Biochemist: What is the target, and where does the binder sit?

Structural biologist: It is a DUF86 domain-containing protein from Micrococcales, possibly just one domain of it. The binder, a nanobody, sits across a helical surface and an adjoining loop. All structures and binding effects here are model predictions, and experiments might show otherwise.

Biochemist: Here are the sequences, numbered straight along each chain rather than by an antibody scheme.

Target: MRLESAKLLWDASEAAKAVRTFTEDVTRDQFFADLLLRSAVERQLEVLGEALVRLRRDDLETAGRIPDLRKIIGMRNVIAHEYGDIDYETVWVVVTKYIGPLIADLDRLLAEADSPTDPIKLGSP

Starting nanobody: QVQLVESGGGSVQAGGSLRLSCAASGTTLEDFIVGWFRQAPGKEREGVAALRGLFELPYYADSVKGRFTVSLDNAKNTVYLQMNSLKPEDTALYYCAANGGFYKQHLNEEYYDYWGQGTQVTVSA

A model of the two together, with the target as the first chain:
Amino acid sequence: MRLESAKLLWDASEAAKAVRTFTEDVTRDQFFADLLLRSAVERQLEVLGEALVRLRRDDLETAGRIPDLRKIIGMRNVIAHEYGDIDYETVWVVVTKYIGPLIADLDRLLAEADSPTDPIKLGSP
Amino acid sequence: QVQLVESGGGSVQAGGSLRLSCAASGTTLEDFIVGWFRQAPGKEREGVAALRGLFELPYYADSVKGRFTVSLDNAKNTVYLQMNSLKPEDTALYYCAANGGFYKQHLNEEYYDYWGQGTQVTVSA
């Protein structure tokens, strides 16, 4: 796996984990009532989608190893402001159904990017 | 060139069922929002159901909720409207429409760019 692809996977993983953290123990009613929360989730989904769009463009083989790639990239298009009201029902489906499995897929791919090279020893304190 | 062709219309007695089909060419319906609209004689056209194809996320007008089901067959590039428990007030010319946008207002015909010619459904008492 190329270094640039690993960086994009890391960016995607961090954004997906932020979405999971923001929505931990959040019910559907709470999500729909909380504009601040929806805005924070939107922002992270935009970051996530952009990283995966770039990955698909620059490393199609690695991108093809993410089963739900098309759904996550499609979610980025749902949250584009200049085309009207955001479909928060679709956002909620992504958060509840697709974020968890995506994190697992990204973590697996990142573990492969750290495949055996000698560990960098950090100096003793 | 996107083209939509409806079929499956006909006459049925109240309480009966029909399945409408909307076959597409020139596009992949999974990437679209597909809507079903109807126009009864002397009335304005109204949205009855829509499906966000990528997520298979359906939306229904209150008047048909629980009776109508929208679905997508990706292999045939065809959206279906299963109409059960039909009533005389369901009599109308039914249209399939497609929208590449991401707006929340899925039953608003103003957001639909591509339209079929319509198929007649007649429900007799």

Which target residues form the site?

Structural biologist: The helices offer basic Arg70 and Lys71, acidic Glu89, polar Asn77 and Thr90, and a largely nonpolar set: Gly74, Met75, Val78, Val93, Val94 and Tyr98. The loop adds His81, Gly84, Asp85, Ile86 and Asp87.

Biochemist: The first round is L54E, in CDR2. The binder's Leu54 lies against the target's Arg70 and Lys71. What happens?

Structural biologist: It scores below the starting design, with no reliable pose. Although an acid looks suited to basic neighbors, leucine may be more useful against the hydrocarbon stems of their side chains.

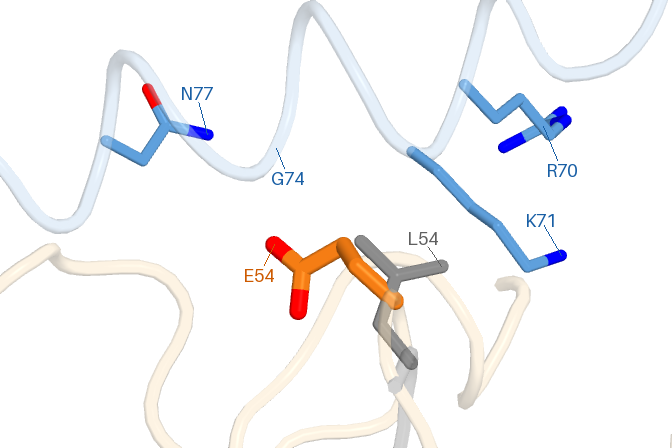
L54E near target Arg70, Lys71, Gly74 and Asn77, with the old side chain gray, the new one orange and target residues blue. Each close-up shows one of several predicted models, with close polar atoms joined by dashes; the description keeps to bonds found in a majority of the models.

Biochemist: What about F55G? Phe55, also in CDR2, rests on the target's Lys71, Met75, Thr90 and Val94.

Structural biologist: Predicted affinity falls sharply, and the binder's placement becomes uncertain. Removing the side chain probably leaves that nonpolar patch uncovered and loosens the loop.

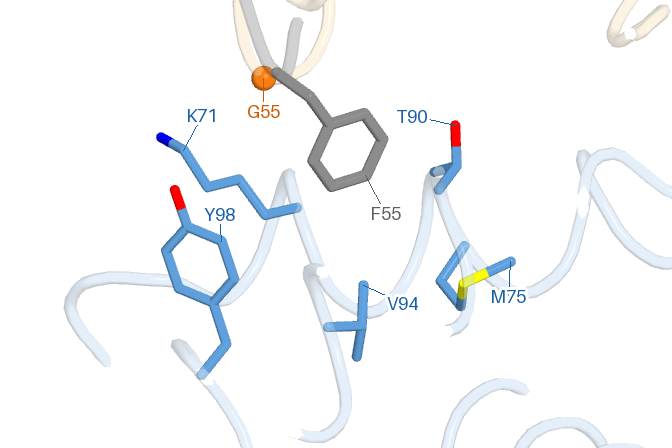
F55G laid onto the earlier pose, with target Lys71, Met75, Thr90, Val94 and Tyr98.

Biochemist: And F55S, putting serine in place of that same ring?

Structural biologist: That scores far below the start, again without a trustworthy pose. A small hydroxyl side chain seems a poor match for methionine and valine.

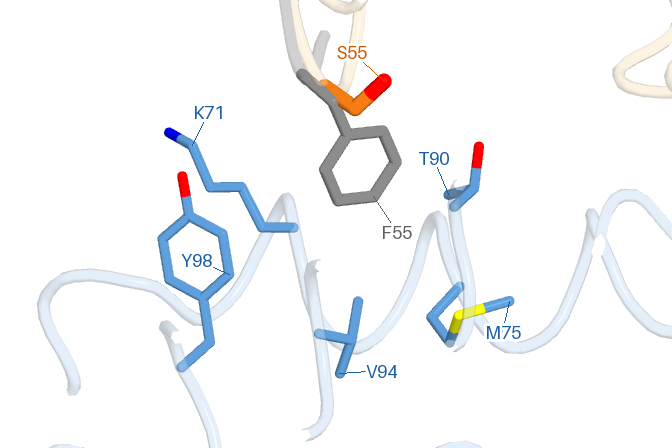
F55S superposed on the earlier pose, with target Lys71, Met75, Thr90, Val94 and Tyr98.

Biochemist: In CDR3, Tyr103 touches the target's Gly84. What does Y103R do?

Structural biologist: Predicted affinity is about level, so the start remains the working design. The arginine only grazes the target's Asp85, while the binder's Lys104 forms a salt bridge with that residue. The tyrosine ring seems to contribute little.

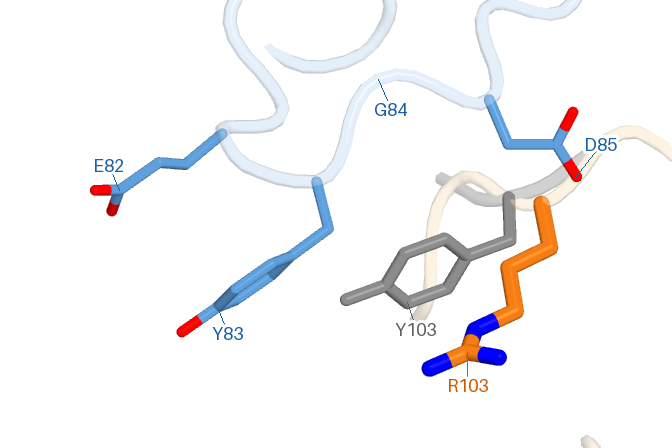
Y103R beside target Glu82, Tyr83, Gly84 and Asp85.

Biochemist: Next come D31K and F102L together. Asp31, in CDR1, forms a salt bridge with the target's Arg70, and Phe102, in CDR3, covers its Asn77 and Val78.

Structural biologist: The pair scores below the working design and yields no dependable pose. Lysine facing arginine could be repulsive, but the loss of the ring might also matter.

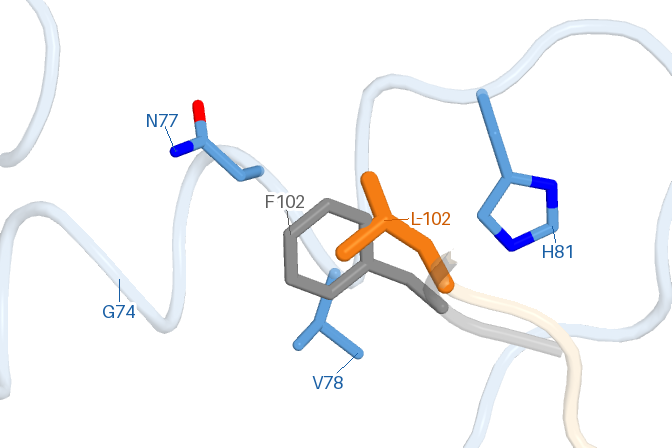
F102L with target Gly74, Asn77, Val78 and His81.

Biochemist: How about R52H, L54N and L57I, all in CDR2? Arg52 has a salt bridge to the target's Asp87 and both hydrogen-bonds to and leans on Thr90. Leu54 meets Arg70 and Lys71, and Leu57 meets Glu89 and Thr90.

Structural biologist: Predicted affinity falls a long way, and the pose is unresolved. Histidine is shorter than arginine and mostly neutral, and asparagine gives up nonpolar surface, but no single edit can be blamed.

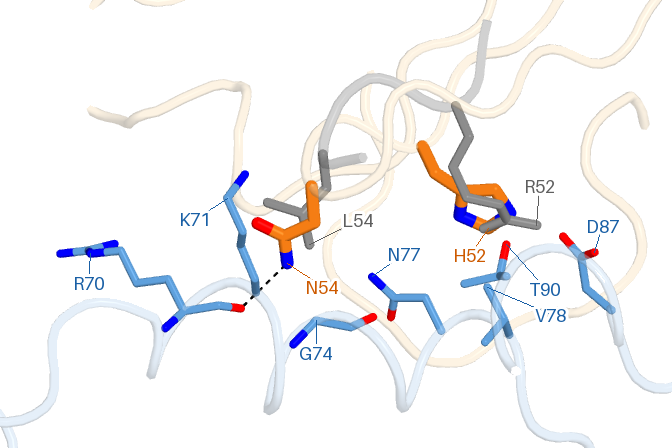
R52H and L54N among target Arg70, Lys71, Asp87 and Thr90.

Biochemist: Then L54Q with F55M, replacing the leucine on the target's Arg70 and Lys71 and the ring on its Met75 and Val94?

Structural biologist: This lands far below the working design, with no convincing placement. Glutamine adds polarity and methionine trades a rigid ring for a flexible chain; either could disrupt the packing.

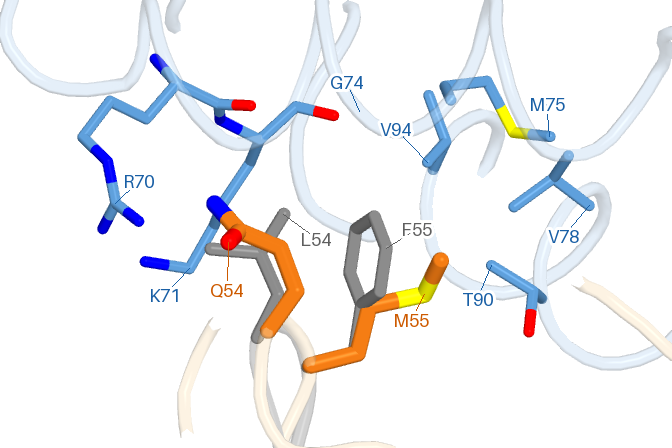
F55M and L54Q laid onto the earlier pose, near target Arg70, Lys71, Met75, Thr90 and Val94.

Biochemist: What if F55L alone replaces the ring on that patch?

Structural biologist: Predicted affinity falls, though less than with glycine or serine, and the pose is still uncertain. Being hydrophobic apparently helps, but size or shape matters too.

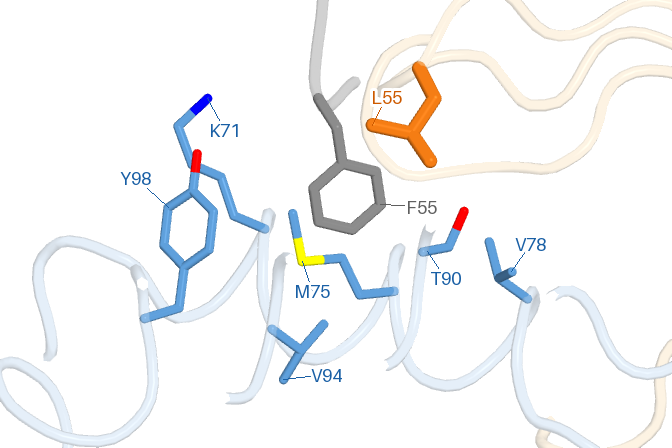
F55L facing target Lys71, Met75, Val78, Thr90, Val94 and Tyr98.

Biochemist: Now R52T, L54F and L57M. The old residues reach the target's Asp87 and Thr90, Arg70 and Lys71, and Glu89 and Thr90, respectively.

Structural biologist: The variant scores far below the working design and cannot be placed reliably. Threonine cannot make the salt bridge to Asp87, a plausible cause, although the other edits are not tested separately.

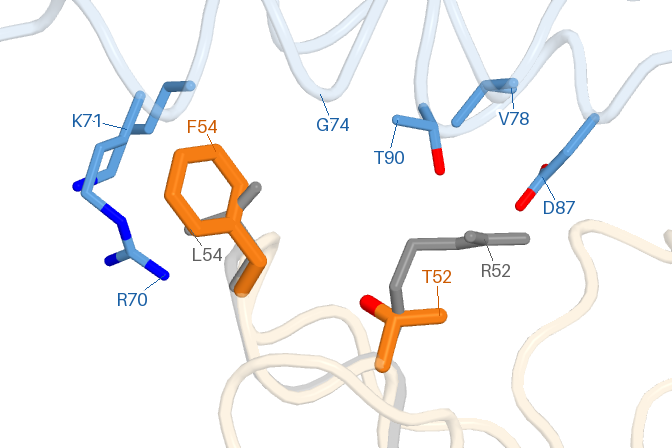
L54F and R52T superposed on the earlier pose, near target Arg70, Lys71, Asp87 and Thr90.

Biochemist: And F55W, where phenylalanine contacts the target's Lys71, Met75, Thr90 and Val94?

Structural biologist: Predicted affinity rises, and this becomes the working design. Trp55 keeps those partners, extends to Gly74, Val78 and Tyr98, and hydrogen-bonds to the backbone of Lys71. The binder's Lys104 also pairs with the target's Asp85. The larger ring probably fills the patch more fully, with its NH supplying a bond that phenylalanine cannot.

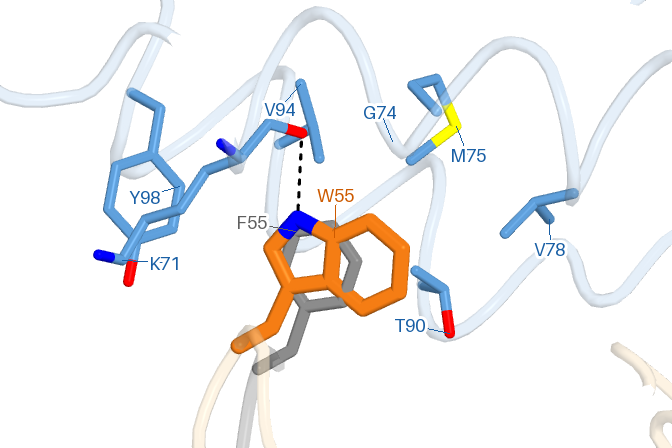
F55W with target Lys71, Gly74, Met75, Val78, Thr90, Val94 and Tyr98.

Biochemist: On that background, take L57V and F102S. Leu57 now lies on the target's Thr90 and Val93, and Phe102 on its Asn77 and Val78.

Structural biologist: Together they score above the working design, and both are kept. Val57 holds Thr90 and Val93 and adds Glu89, while Ser102 only brushes Asn77, Val78, His81 and Asp85. The binder's Lys104 swaps its Asp85 salt bridge for contact with Ile86. Compact valine may fit better, but the credit cannot be divided.

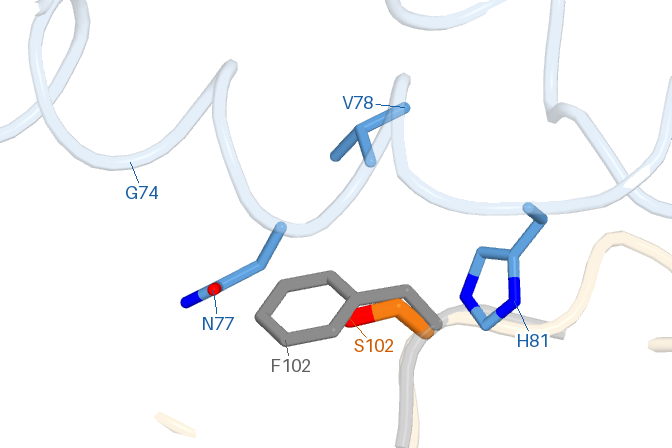
F102S near target Gly74, Asn77, Val78 and His81.

Biochemist: What does R52Y do, given Arg52's salt bridge to the target's Asp87 and hydrogen bond to Thr90?

Structural biologist: There is a steep fall in predicted affinity. Tyr52 hydrogen-bonds to Asp87 and touches Thr90, but the charge pair and the Thr90 hydrogen bond are gone. The binder's Val57 leaves Glu89 and Thr90, although its Tyr103 gains Asn77 and Val78. A neutral ring seems unable to stand in for a long cation here.

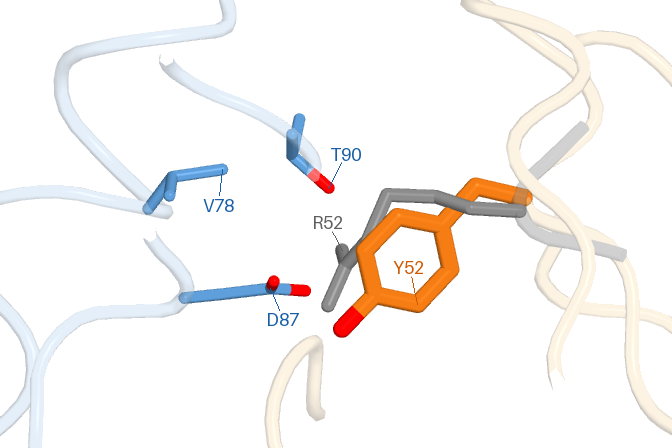
R52Y with target Val78, Asp87 and Thr90.

Biochemist: This round combines G100Q, Y103S and L107F in CDR3. Tyr103 now rests on the target's His81; Gly100 and Leu107 have no stable target contact.

Structural biologist: Predicted affinity rises, and all three enter the working design. Ser103 hydrogen-bonds to Asp85 and makes a backbone hydrogen bond to His81. The binder's Lys104 and Gln105 also bond to Asp85, and Arg52 settles against Asp87, while His106 loses its bond there. Serine may let the two loops approach more closely, though Gln100 and Phe107, still without steady contacts, could help by shaping CDR3.

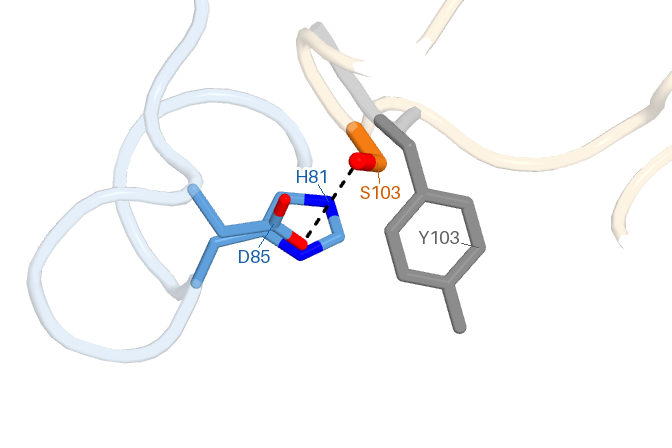
Y103S beside target His81 and Asp85.

Biochemist: What about L54Q by itself, with Leu54 still against the target's Arg70 and Lys71?

Structural biologist: It scores below the working design. Gln54 touches Lys71 and hydrogen-bonds to the backbone of Arg70, but no longer packs against Arg70. The binder's Glu30 shifts its salt bridge from Arg70 to Lys71. As with glutamate, polarity seems to cost more than it returns.

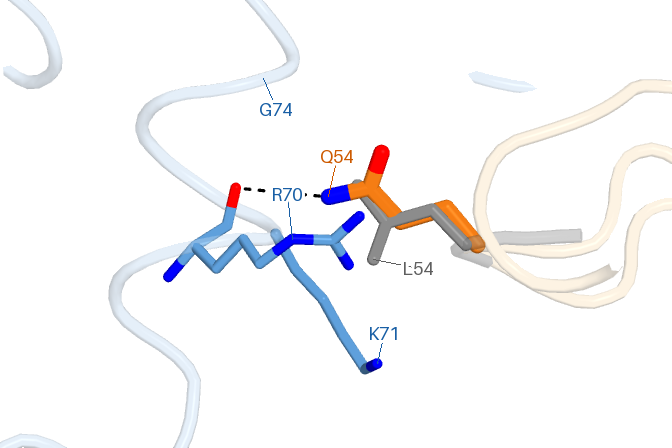
L54Q with target Arg70, Lys71 and Gly74.

Biochemist: And K104L? Lys104 runs along the target's loop from Gly84 to Asp87, hydrogen-bonding to the Gly84 backbone and pairing backbone to backbone with Asp85.

Structural biologist: Predicted affinity falls. Leu104 still touches Asp85, Ile86 and Asp87, but those hydrogen bonds disappear, and the binder's Ser102 lets go of the target's Asn77. This acidic loop likely prefers a positive, hydrogen-bonding side chain.

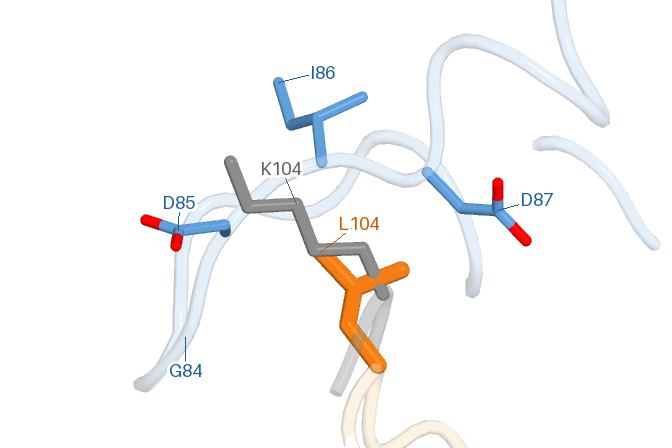
K104L along target Gly84, Asp85, Ile86 and Asp87.

Biochemist: How does V57A fare, where Val57 sits on the target's Thr90 and Val93?

Structural biologist: It scores far below the working design, with no dependable pose. Leucine and valine both reach this surface, whereas a lone methyl group probably falls short.

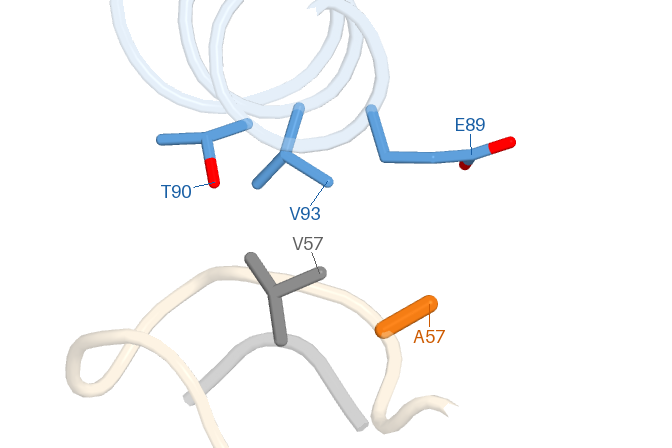
V57A laid onto the earlier pose, with target Glu89, Thr90 and Val93.

Biochemist: Then S103I, replacing the serine that hydrogen-bonds to the target's His81 and Asp85?

Structural biologist: Predicted affinity falls. Ile103 lies against Asp87 instead, and the binder's Ser102 loses its bonds to Asn77 and His81, despite a regained salt bridge from Lys104 to Asp85. A branched, nonpolar side chain may push CDR3 out of position, which suggests serine contributed to the earlier gain.

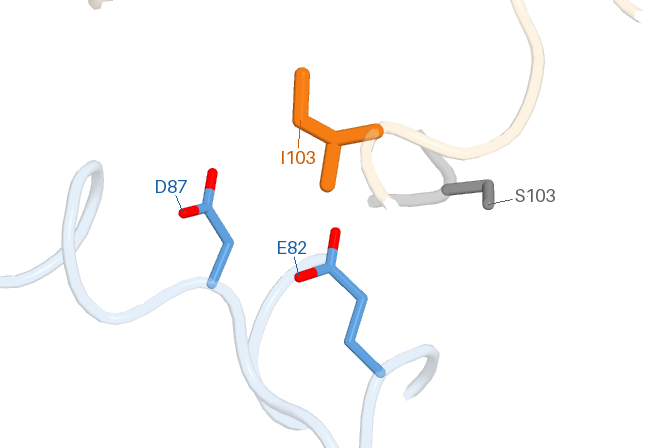
S103I, with the old binder laid onto the new pose, near target Glu82 and Asp87.

Biochemist: What about S102Y? Ser102 now touches the target's Asn77 and Val78 and hydrogen-bonds to His81 and the Asn77 backbone.

Structural biologist: It scores above the working design and is kept. Tyr102 lies across Asn77, Val78 and His81 without those hydrogen bonds, and the binder's Arg52 loses its bond to Thr90 and its close packing with Asp87. Broad ring contact may outweigh those losses. Phenylalanine's earlier removal came with another edit, so that round does not show that a ring is unwelcome.

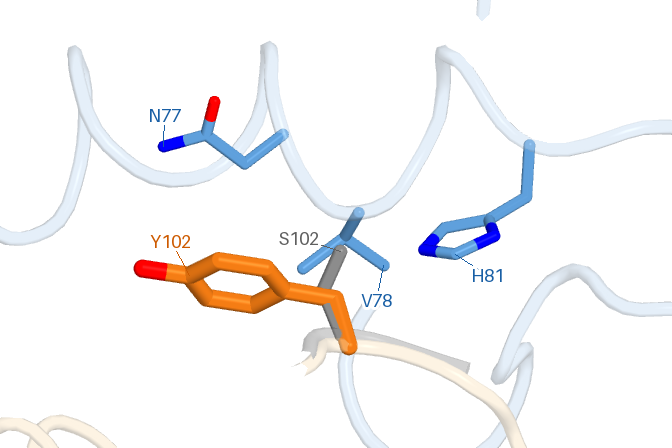
S102Y against target Asn77, Val78 and His81.

Biochemist: Which design is best overall?

Structural biologist: That one. It carries F55W, L57V, G100Q, F102Y, Y103S and L107F relative to the start, scores far above it, and has a confidently predicted interface.

Final nanobody: QVQLVESGGGSVQAGGSLRLSCAASGTTLEDFIVGWFRQAPGKEREGVAALRGLWEVPYYADSVKGRFTVSLDNAKNTVYLQMNSLKPEDTALYYCAANQGYSKQHFNEEYYDYWGQGTQVTVSA

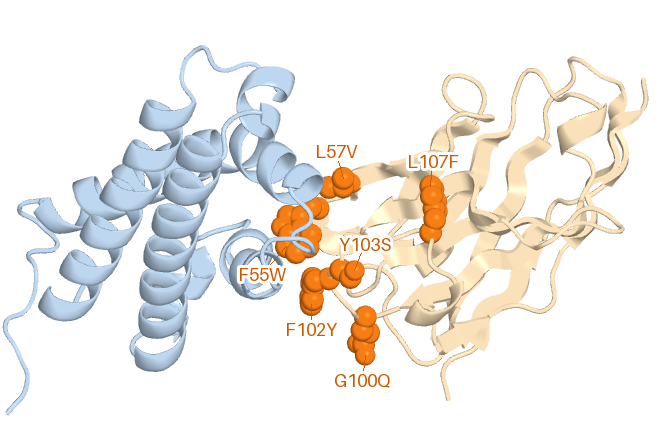
The final complex, with the target pale blue, the binder pale orange and side chains that differ from the start as orange spheres.

Biochemist: So what does this target want from a binder?

Structural biologist: The predictions favor a nonpolar CDR2 core: tryptophan at 55 on the target's Met75 and Val94 patch, leucine at 54 against Arg70 and Lys71, and a medium aliphatic residue such as valine at 57 over Thr90 and Val93.

Around that core they favor complementary polar groups: the binder's Arg52 paired with the target's Asp87, and Ser103 and Lys104 bonded to the acidic loop, with Tyr102 covering Asn77, Val78 and His81. The binder's Glu30 and Asp31 pair with Arg70, Tyr59 bonds to Asp87 and Thr90, and Gln105 bonds to Asp85, though none of these is tested alone.

The predictions argue against shrinking binder position 55, cutting 57 to alanine, making 54 polar, removing the charge at 52, or putting aliphatic side chains at 103 or 104.